# Designing an antibody Fv against LuxU

The target was the phosphorelay protein LuxU from Vibrio.

Target sequence: MAESYLELTKLEQLKVQVGEAMFPTLLGLFKQELNEYREQLVGGDAEQIGRICHAIKGSAPSFGAKPLTQLATEMDLLFKSGRKEELQQQVPQLLEMLSNTEQGVNKLL

Starting Fv, with each chain numbered sequentially: VH: EVQLVESGGGLVKPGGSLRLSCAASGFDFGDYYMSWVRQTPEKRLEWVATIRRFDDKKYFPDSVQGRFTISRDNAKNSLYLQMNSLRAEDTAVYYCARGGGNSPTYGMHSWGQGTTVTVSS VL: DIVMTQTPLSLSVTPGQPASISCKSSQSLLNNGVYNALNWYLQKPGQSPQLLIYLAQYRASGVPDRFSGSGSGTDFTLKISRVEAEDVGVYYCLQTLQYPLTFGGGTKVEIK

Backbone model:
């Protein structure tokens, strides 16, 4: 389950790059971000959702969160294309992806 | 380069109101937590307000809750502090601060020069 | 509310000598068992506060390596291995674990 939401080779690369002391700290901070996004997406308007998706695109790849990154990229494109109803329709899937990614992070902590 | 410039301070009588502004540049303003921190004449630092990135959820200590309001205008890259029902203990230098990274947990990484508020009869 | 207690209130140091400042919290600042939400600031005379250390132990950009932070849970220390004239000012700790965000009372560092 963690393997399907987090690419372990990317996580090992991050661990080597930042060192063993910093790596758990970065994972904990990433977990905090994922939790915050779920709270913010409830009742968010299209601009808020778009900004969150852009933020996910920027941070999630470093943690190997490939399915989350792919979904956020698709949703960012919907936002930039002005397709606000379609963007809103994807929020339940994004919430589920955030939860599953966080569960994967929890198994590594 | 991150820049934060506060304005709007001045002398006001107890019970009065004042609106502080913070002009921001050098970063994507709506993507950051923004805070107001004040420094008393005794040089103590006191957190006053935070506005959360993306959804503008607002946080205040009990000492200012109900009297102060924080807001921002992302189109103008400006942060505001509306202060009502001012008291002598609100006398301070007010700093605008940007959070580090994506979370207030990283602390306040960039600070303005401050603007002085004096509440006196 | 988390109460932050700094000691000493002031510190007079001969240039080139070490300095140590303590910050104690009324509750643990350790988040998720992995990091401490404790930050250190220096306010030099006539200036705004500036970040020195974040998450108890990491130096902010441009901060010299003579500054180090340590501690976990409720007890935190900022050390200056060799105090220089430019290190004069007031040092503050700040907890960012939970609202309200709270500062320590400050420690004034002077040169003898």
């Amino acid at each position: 389950m963690a393997e399907s939401y987090l690419e372990l080779t990317k996580l090992e690369q991050l661990k080597v790059q930042v060192g063993e002391a910093m790596f758990p700290t970065l994972l904990g901070l990433f977990k905090q971000e994922l939790n915050e996004y779920r709270e913010q997406l409830v009742g968010g308007d299209a601009e808020q959702i778009g900004r969150i998706c852009h933020a996910i695109k920027g941070s999630a790849p470093s943690f190997g969160a490939k399915p989350l990154t792919q979904l956020a990229t698709e949703m960012d494109l919907l936002f930039k294309s002005g397709r606000k109803e379609e963007l809103q329709q994807q929020v339940p899937q994004l919430l589920e992806m955030l939860s599953n990614t966080e569960q994967g992070v929890n198994k590594l902590l | 380069e991150v820049q934060l410039v506060e304005s709007g301070g001045g002398l006001v009588k107890p019970g009065g109101s004042l609106r502080l502004s913070c002009a921001a540049s050098g970063f994507d303003f709506g993507d950051y937590y923004m805070s107001w921190v004040r420094q008393t004449p005794e040089k103590r630092l006191e957190w006053v307000a935070t506005i959360r990135r993306f959804d503008d959820k607002k946080y205040f200590p009990d000492s200012v809750q109900g009297r102060f309001t924080i807001s921002r205008d992302n189109a103008k890259n400006s942060l505001y502090l509306q202060m009502n029902s001012l008291r002598a203990e609100d006398t301070a230098v007010y700093y605008c601060a940007r959070g580090g990274g994506n979370s207030p947990t990283y602390g306040m990484h960039s600070w303005g020069q401050g603007t002085t508020v004096t509440v006196s009869s | 509310d988390i109460v932050m207690t700094q000691t000493p209130l002031s510190l007079s140091v001969t240039p080139g000598q070490p300095a140590s400042i303590s910050c104690k919290s009324s509750q643990s600042l350790l988040n998720n068992g992995v990091y401490n939400a404790l930050n250190w600031y220096l306010q030099k005379p006539g200036q705004s506060p500036q970040l020195l250390i974040y998450l108890a132990q990491y130096r902010a950009s441009g901060v010299p390596d003579r500054f180090s932070g340590s501690g976990s849970g409720t007890d935190f220390t900022l050390k200056i291995s060799r105090v220089e004239a430019e290190d004069v000012g007031v040092y503050y700790c700040l907890q960012t674990l939970q609202y309200p965000l709270t500062f320590g009372g400050g420690t004034k560092v002077e040169i003898k």

All structures and binding outcomes were predictions drawn from modelled interfaces, not measurements.

## The CDR-H1 and CDR-H2 loops

In round 1, heavy-chain D28E and G30K together likely disfavored complex formation, and by a large margin. Asp28 had made no lasting contact with the target, and Gly30 had only grazed target Arg51. The variant could not be docked reliably. A lysine near Arg51 might have been repelled, but the effects of the two substitutions could not be separated.

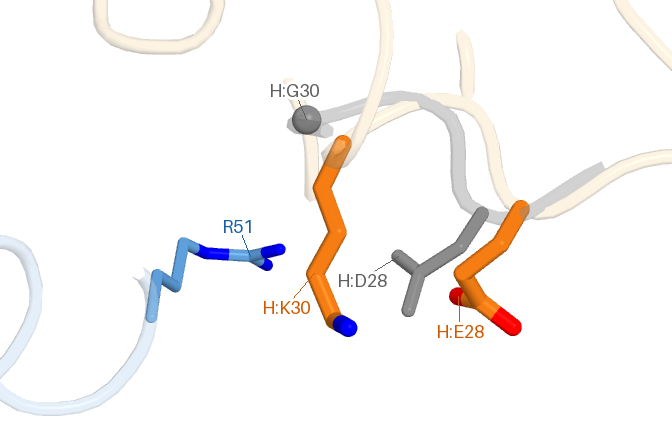
Heavy-chain D28E and G30K are overlaid on the earlier pose near target Arg51, with old side chains gray, new ones orange and target residues blue. Dashes in these pictures mark polar contacts in a single prediction; the text counts only contacts that most of the models share.

When heavy-chain D28W was introduced alone in round 2, the predicted complex was far weaker, again without a dependable pose. Since Asp28 lacked a stable target contact, the contacts did not explain the loss. The aspartate may have supported the shape of CDR-H1.

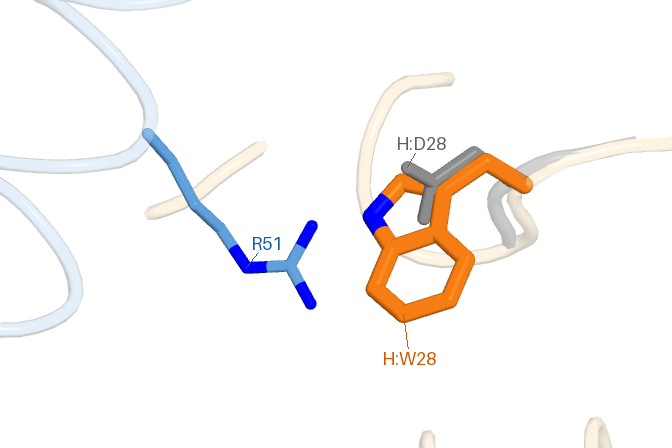
Heavy-chain D28W is overlaid on the earlier pose, with target Arg51.

When heavy-chain F54Y was applied in round 3, contact with the target was expected to weaken sharply. Phe54 of CDR-H2 had nestled against target Gln40, Arg51, Ile52 and Ala55, whereas the tyrosine variant found no convincing placement. Tyrosine differs only by a hydroxyl group, which suggested a snug site with little tolerance for added polarity.

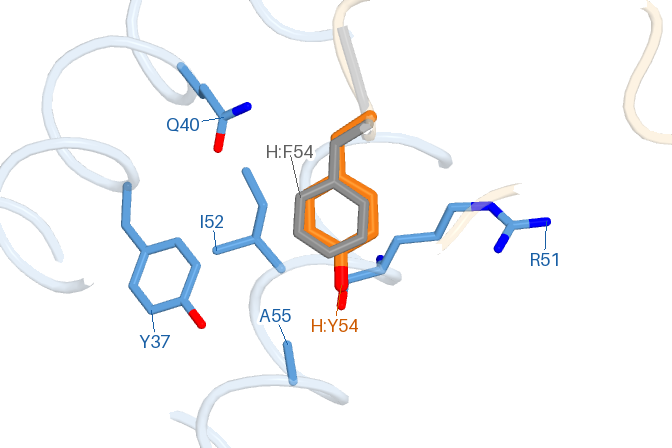
Heavy-chain F54Y is overlaid on the earlier pose among target Tyr37, Gln40, Arg51, Ile52 and Ala55.

In round 4, a variant with heavy-chain D28Y and D55Q and light-chain Y58S was set against the best design so far, still the starting Fv, and its predicted binding was far inferior. Heavy-chain Asp55 had rested on target Gln40. Light-chain Tyr58 of CDR-L2 had lain against target Met22 and hydrogen-bonded to Thr25, a reach that serine could hardly match. No reliable pose emerged, and with Asp28 also replaced, the cause remained open.

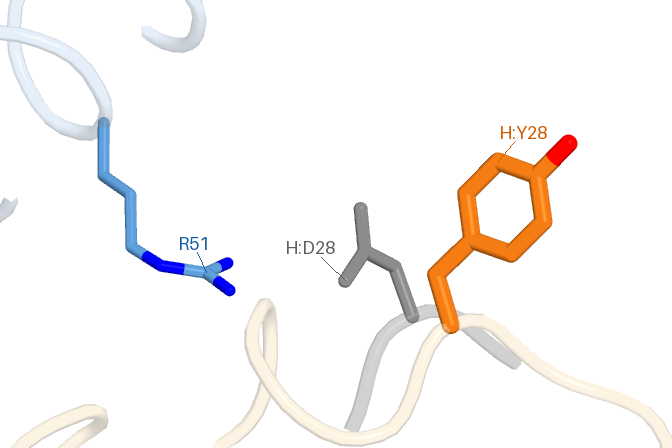
Heavy-chain D28Y is overlaid on the earlier pose beside target Arg51.

## The CDR-H3 and CDR-L1 loops

Bearing heavy-chain G99D and N102L in round 5, the binder was predicted to bind the target more strongly. Position 99 had no persistent target contact as either glycine or aspartate. Asn102 had packed against target Glu33 and hydrogen-bonded to it, while Leu102 only brushed Glu33 and Tyr37. These sparser contacts did not account for the gain, which might have come from a change in the shape of CDR-H3. Both substitutions were carried forward.

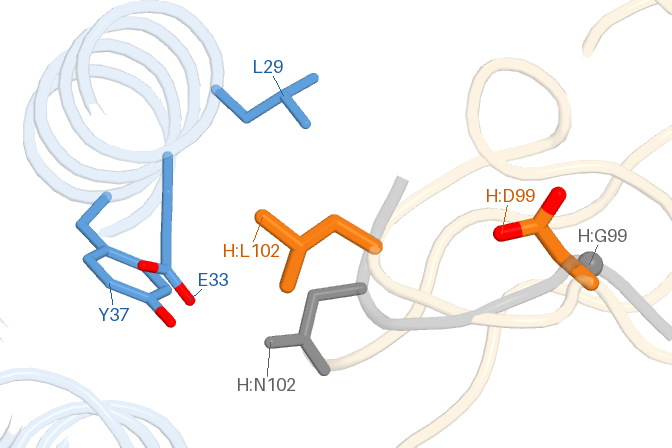
Heavy-chain N102L and G99D are shown with target Leu29, Glu33 and Tyr37.

In round 6, light-chain Y35F strengthened predicted binding to the target. Tyr35 of CDR-L1 had covered target Thr25, Gly28 and Leu29 and formed a hydrogen bond with Gln32. Phenylalanine preserved the packing without that bond, and heavy-chain Ser103 regained a hydrogen bond to Gln32 seen in the starting design. The ring therefore seemed to be what suited this helical surface, where glycine leaves room for a flat side chain. Phe35 was kept.

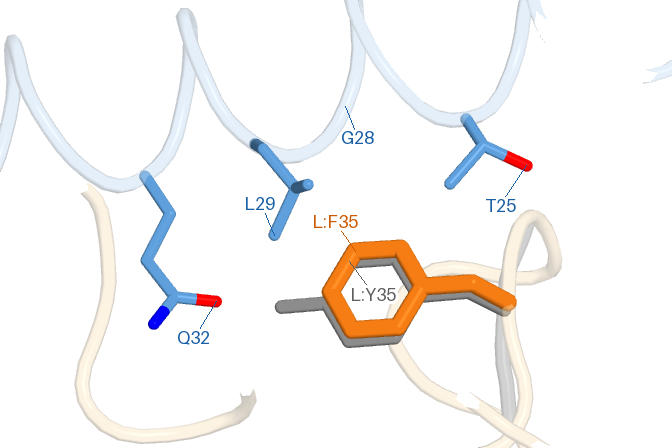
Light-chain Y35F is shown with target Thr25, Gly28, Leu29 and Gln32.

## Charged and aromatic contacts across the loops

In round 7, heavy-chain D31Y, R52H and Y106N likely disfavored complex formation to a large degree. Asp31 had formed a salt bridge with target Arg51, and Arg52 had formed one with Glu39 while leaning on Gln40. Tyr106 had packed against target Leu29. The variant's placement was uncertain. Neutral tyrosine and the shorter, mostly uncharged histidine probably could not maintain the salt bridges, although no substitution was tested alone.

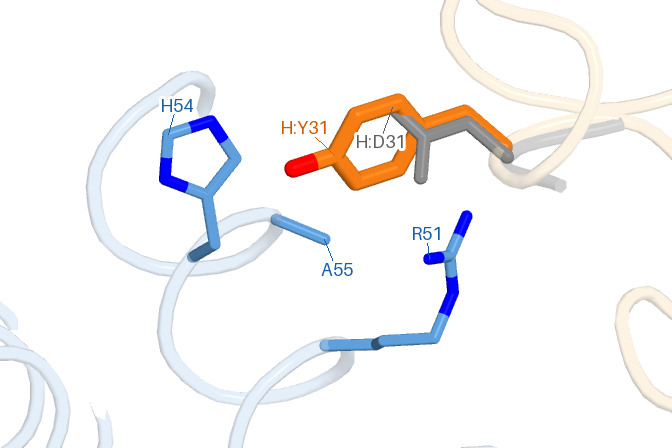
Heavy-chain D31Y is overlaid on the earlier pose near target Arg51, His54 and Ala55.

When heavy-chain R52L and L102T and light-chain F35N were introduced in round 8, the modelled complex was much weaker and lacked a trustworthy pose. Leu102 had scarcely met target Glu33, so the other two changes were the likelier causes. Leucine at heavy-chain 52 offered no charge for target Glu39, and asparagine at light-chain 35 offered no ring for Thr25, Gly28 and Leu29.

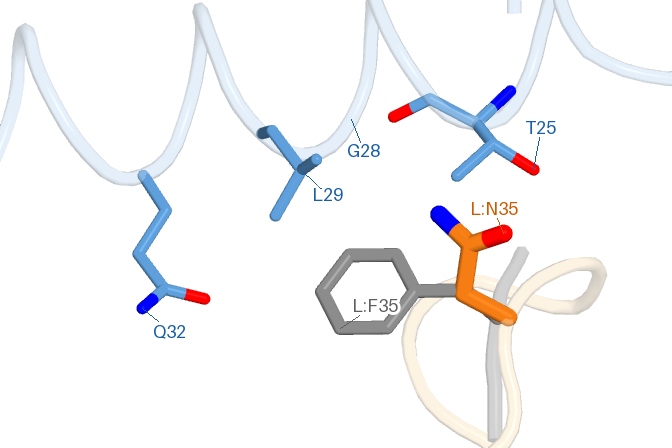
Light-chain F35N is overlaid on the earlier pose with target Thr25, Gly28, Leu29 and Gln32.

When heavy-chain D56N and T105N were applied in round 9, contact with the target was expected to persist at about the same strength. Position 56 had no regular partner on the target before or after. Thr105 had only skimmed target Leu29 and Gln32, whereas Asn105 packed against Leu29 and hydrogen-bonded to Gln32. Heavy-chain Ser103, however, lost its own bond to Gln32, so one interaction had apparently been traded for another. Neither substitution was kept.

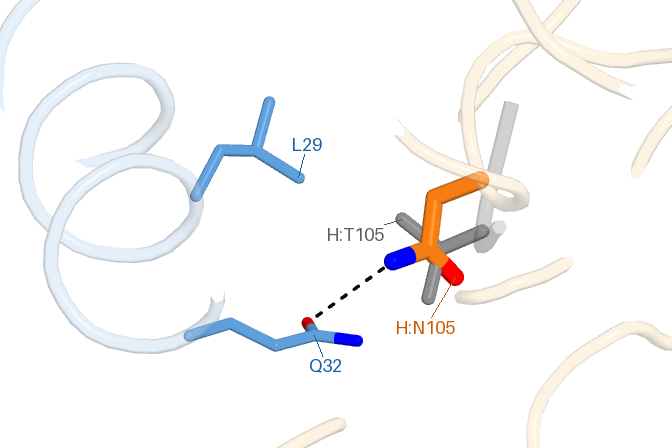
Heavy-chain T105N is shown with target Leu29 and Gln32.

In round 10, a variant with heavy-chain F54N and D55M and light-chain F35Q was compared with the best design so far, and its computed binding was far inferior. Phe54 had occupied its site by target Ile52 and Ala55, with a backbone hydrogen bond to Gln48, and Asp55 had lain on Gln40. Neither replacement held on to the target. Light-chain Gln35 retained only Leu29 from the patch that phenylalanine had covered, and the Fv adopted a different pose. Removing an aromatic anchor from each chain plausibly caused the shift.

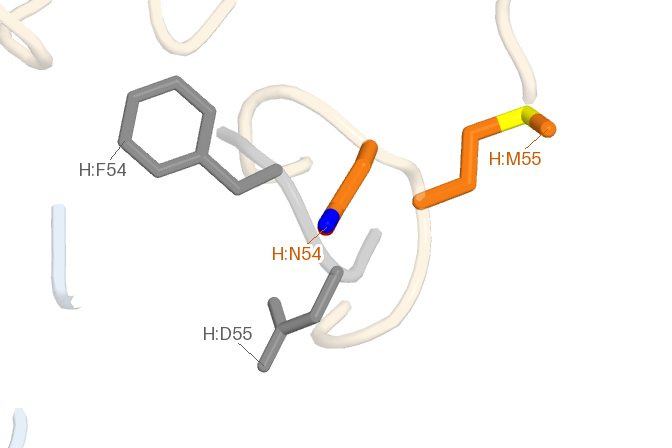
Heavy-chain F54N and D55M are shown with the old binder overlaid on the new pose, with no target residue near enough to draw.

## CDR-L1 and the other loops around it

Bearing light-chain N31D and F35Y in round 11, the binder was predicted to bind the target less strongly. Asn31 had hydrogen-bonded to target Gln32, but Asp31 made only glancing contact. Tyr35 packed on the same residues as Phe35 had. On the heavy chain, Ser103 lost its bond to target Gln32 and Tyr106 lost its packing on Leu29. The pair seemed to disturb the network around Gln32, and the design from round 6 was retained.

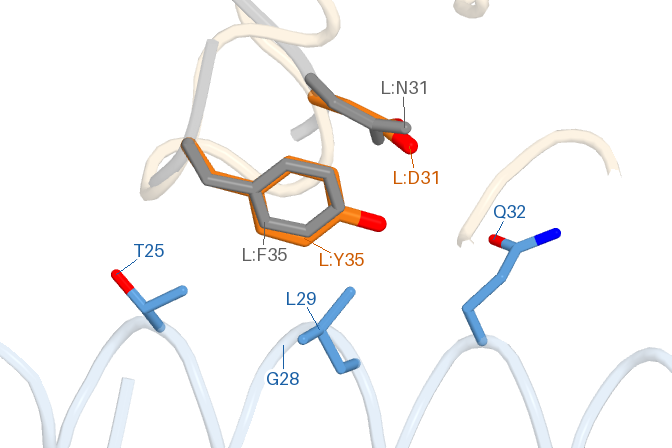
Light-chain F35Y and N31D are shown with target Thr25, Gly28, Leu29 and Gln32.

In round 12, heavy-chain Y33R weakened predicted binding to the target. Tyr33 of CDR-H1 had both packed against target Glu36 and hydrogen-bonded to it. Arginine might have paired with that glutamate, yet it made no stable target contact. Heavy-chain Arg52 also lost its packing on target Gln40, while light-chain Asn31 lost its bond to Gln32 and Val34 slipped off Pro24. Complementary charge apparently could not replace the fit of the ring and its hydroxyl, so Tyr33 stayed.

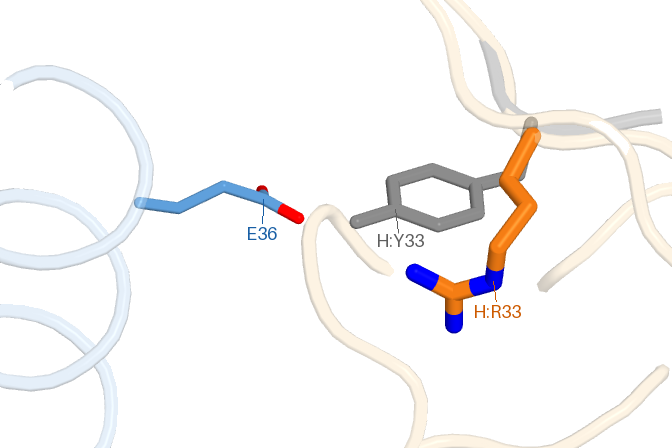
Heavy-chain Y33R is shown with target Glu36.

In round 13, light-chain N32D, A37S and L97F likely favored complex formation. Asn32 had not engaged the target consistently, but Asp32 formed a salt bridge with target Lys31 and packed against Lys31 and Leu109. Nearby, light-chain Val34 gained a backbone hydrogen bond to target Thr25. Positions 37 and 97 had no lasting target contact before or after. The new charge pair was the most direct explanation, though indirect effects of the other substitutions were possible. All three were carried forward.

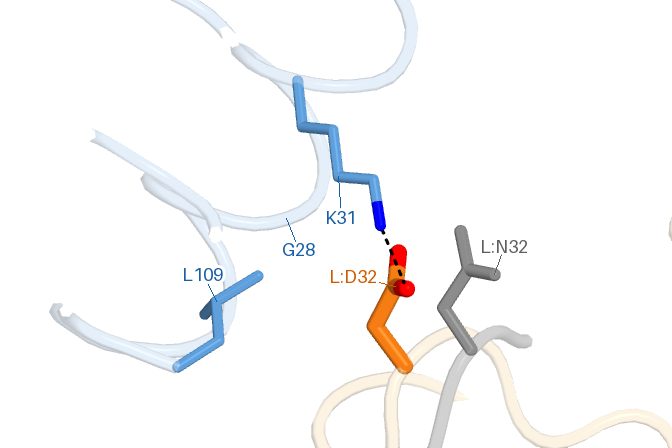
Light-chain N32D is shown with target Gly28, Lys31 and Leu109.

When heavy-chain Y106R and light-chain F35Y were introduced in round 14, the predicted complex was essentially no different in strength. By then Tyr106 no longer contacted the target steadily, and neither did Arg106. Light-chain Tyr35 kept the packing on target Thr25, Gly28 and Leu29 but lacked the contact that Phe35 now made with Gln32. Any advantage of phenylalanine over tyrosine may thus have depended on its surroundings. Neither substitution was kept.

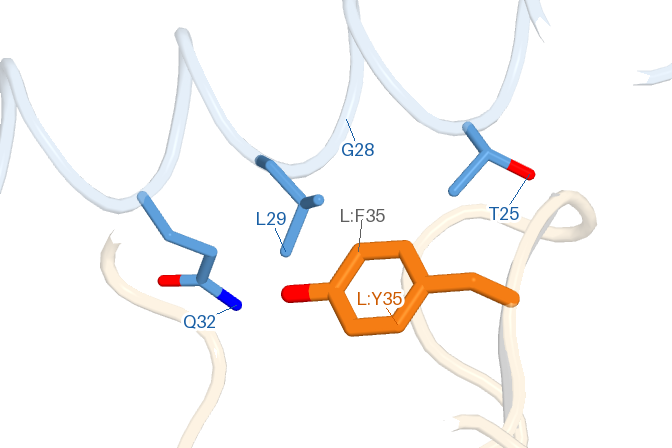
Light-chain F35Y is shown with target Thr25, Gly28, Leu29 and Gln32.

## The interface as a whole

The best design overall came from round 13 and combined heavy-chain G99D and N102L with light-chain N32D, Y35F, A37S and L97F. It was predicted to bind far better than the starting Fv, with a confidently modelled interface.

Final sequence: VH: EVQLVESGGGLVKPGGSLRLSCAASGFDFGDYYMSWVRQTPEKRLEWVATIRRFDDKKYFPDSVQGRFTISRDNAKNSLYLQMNSLRAEDTAVYYCARDGGLSPTYGMHSWGQGTTVTVSS VL: DIVMTQTPLSLSVTPGQPASISCKSSQSLLNDGVFNSLNWYLQKPGQSPQLLIYLAQYRASGVPDRFSGSGSGTDFTLKISRVEAEDVGVYYCLQTFQYPLTFGGGTKVEIK

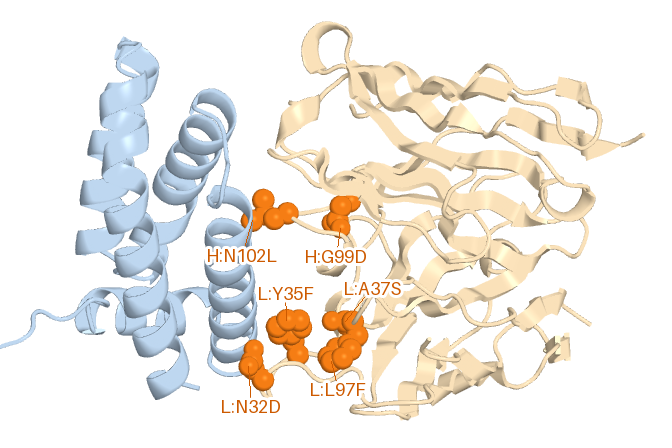
The whole final complex is shown with the target pale blue, the binder pale orange and side chains that differ from the start as orange spheres.

On the heavy chain, the predictions favored phenylalanine at 54 against target Ile52 and Ala55, and tyrosine at 33 against Glu36. Around these rings lay matched charges, with binder Asp31 facing target Arg51, Arg52 facing Glu39, and the untested Arg53 facing Glu36.

On the light chain, they favored an aromatic ring at 35, preferably phenylalanine, over target Thr25, Gly28 and Leu29. The best design also placed aspartate at 32 opposite target Lys31, Val34 against Pro24 and Leu109, and Tyr58 against Met22 and Thr25.

The predictions argued against adding a hydroxyl at heavy-chain 54 or trading Tyr33 for arginine. Combined changes that removed salt bridges or exchanged the anchoring rings for amides also fared poorly. So did every variant lacking heavy-chain Asp28, a sign that a residue could matter without a steady contact of its own.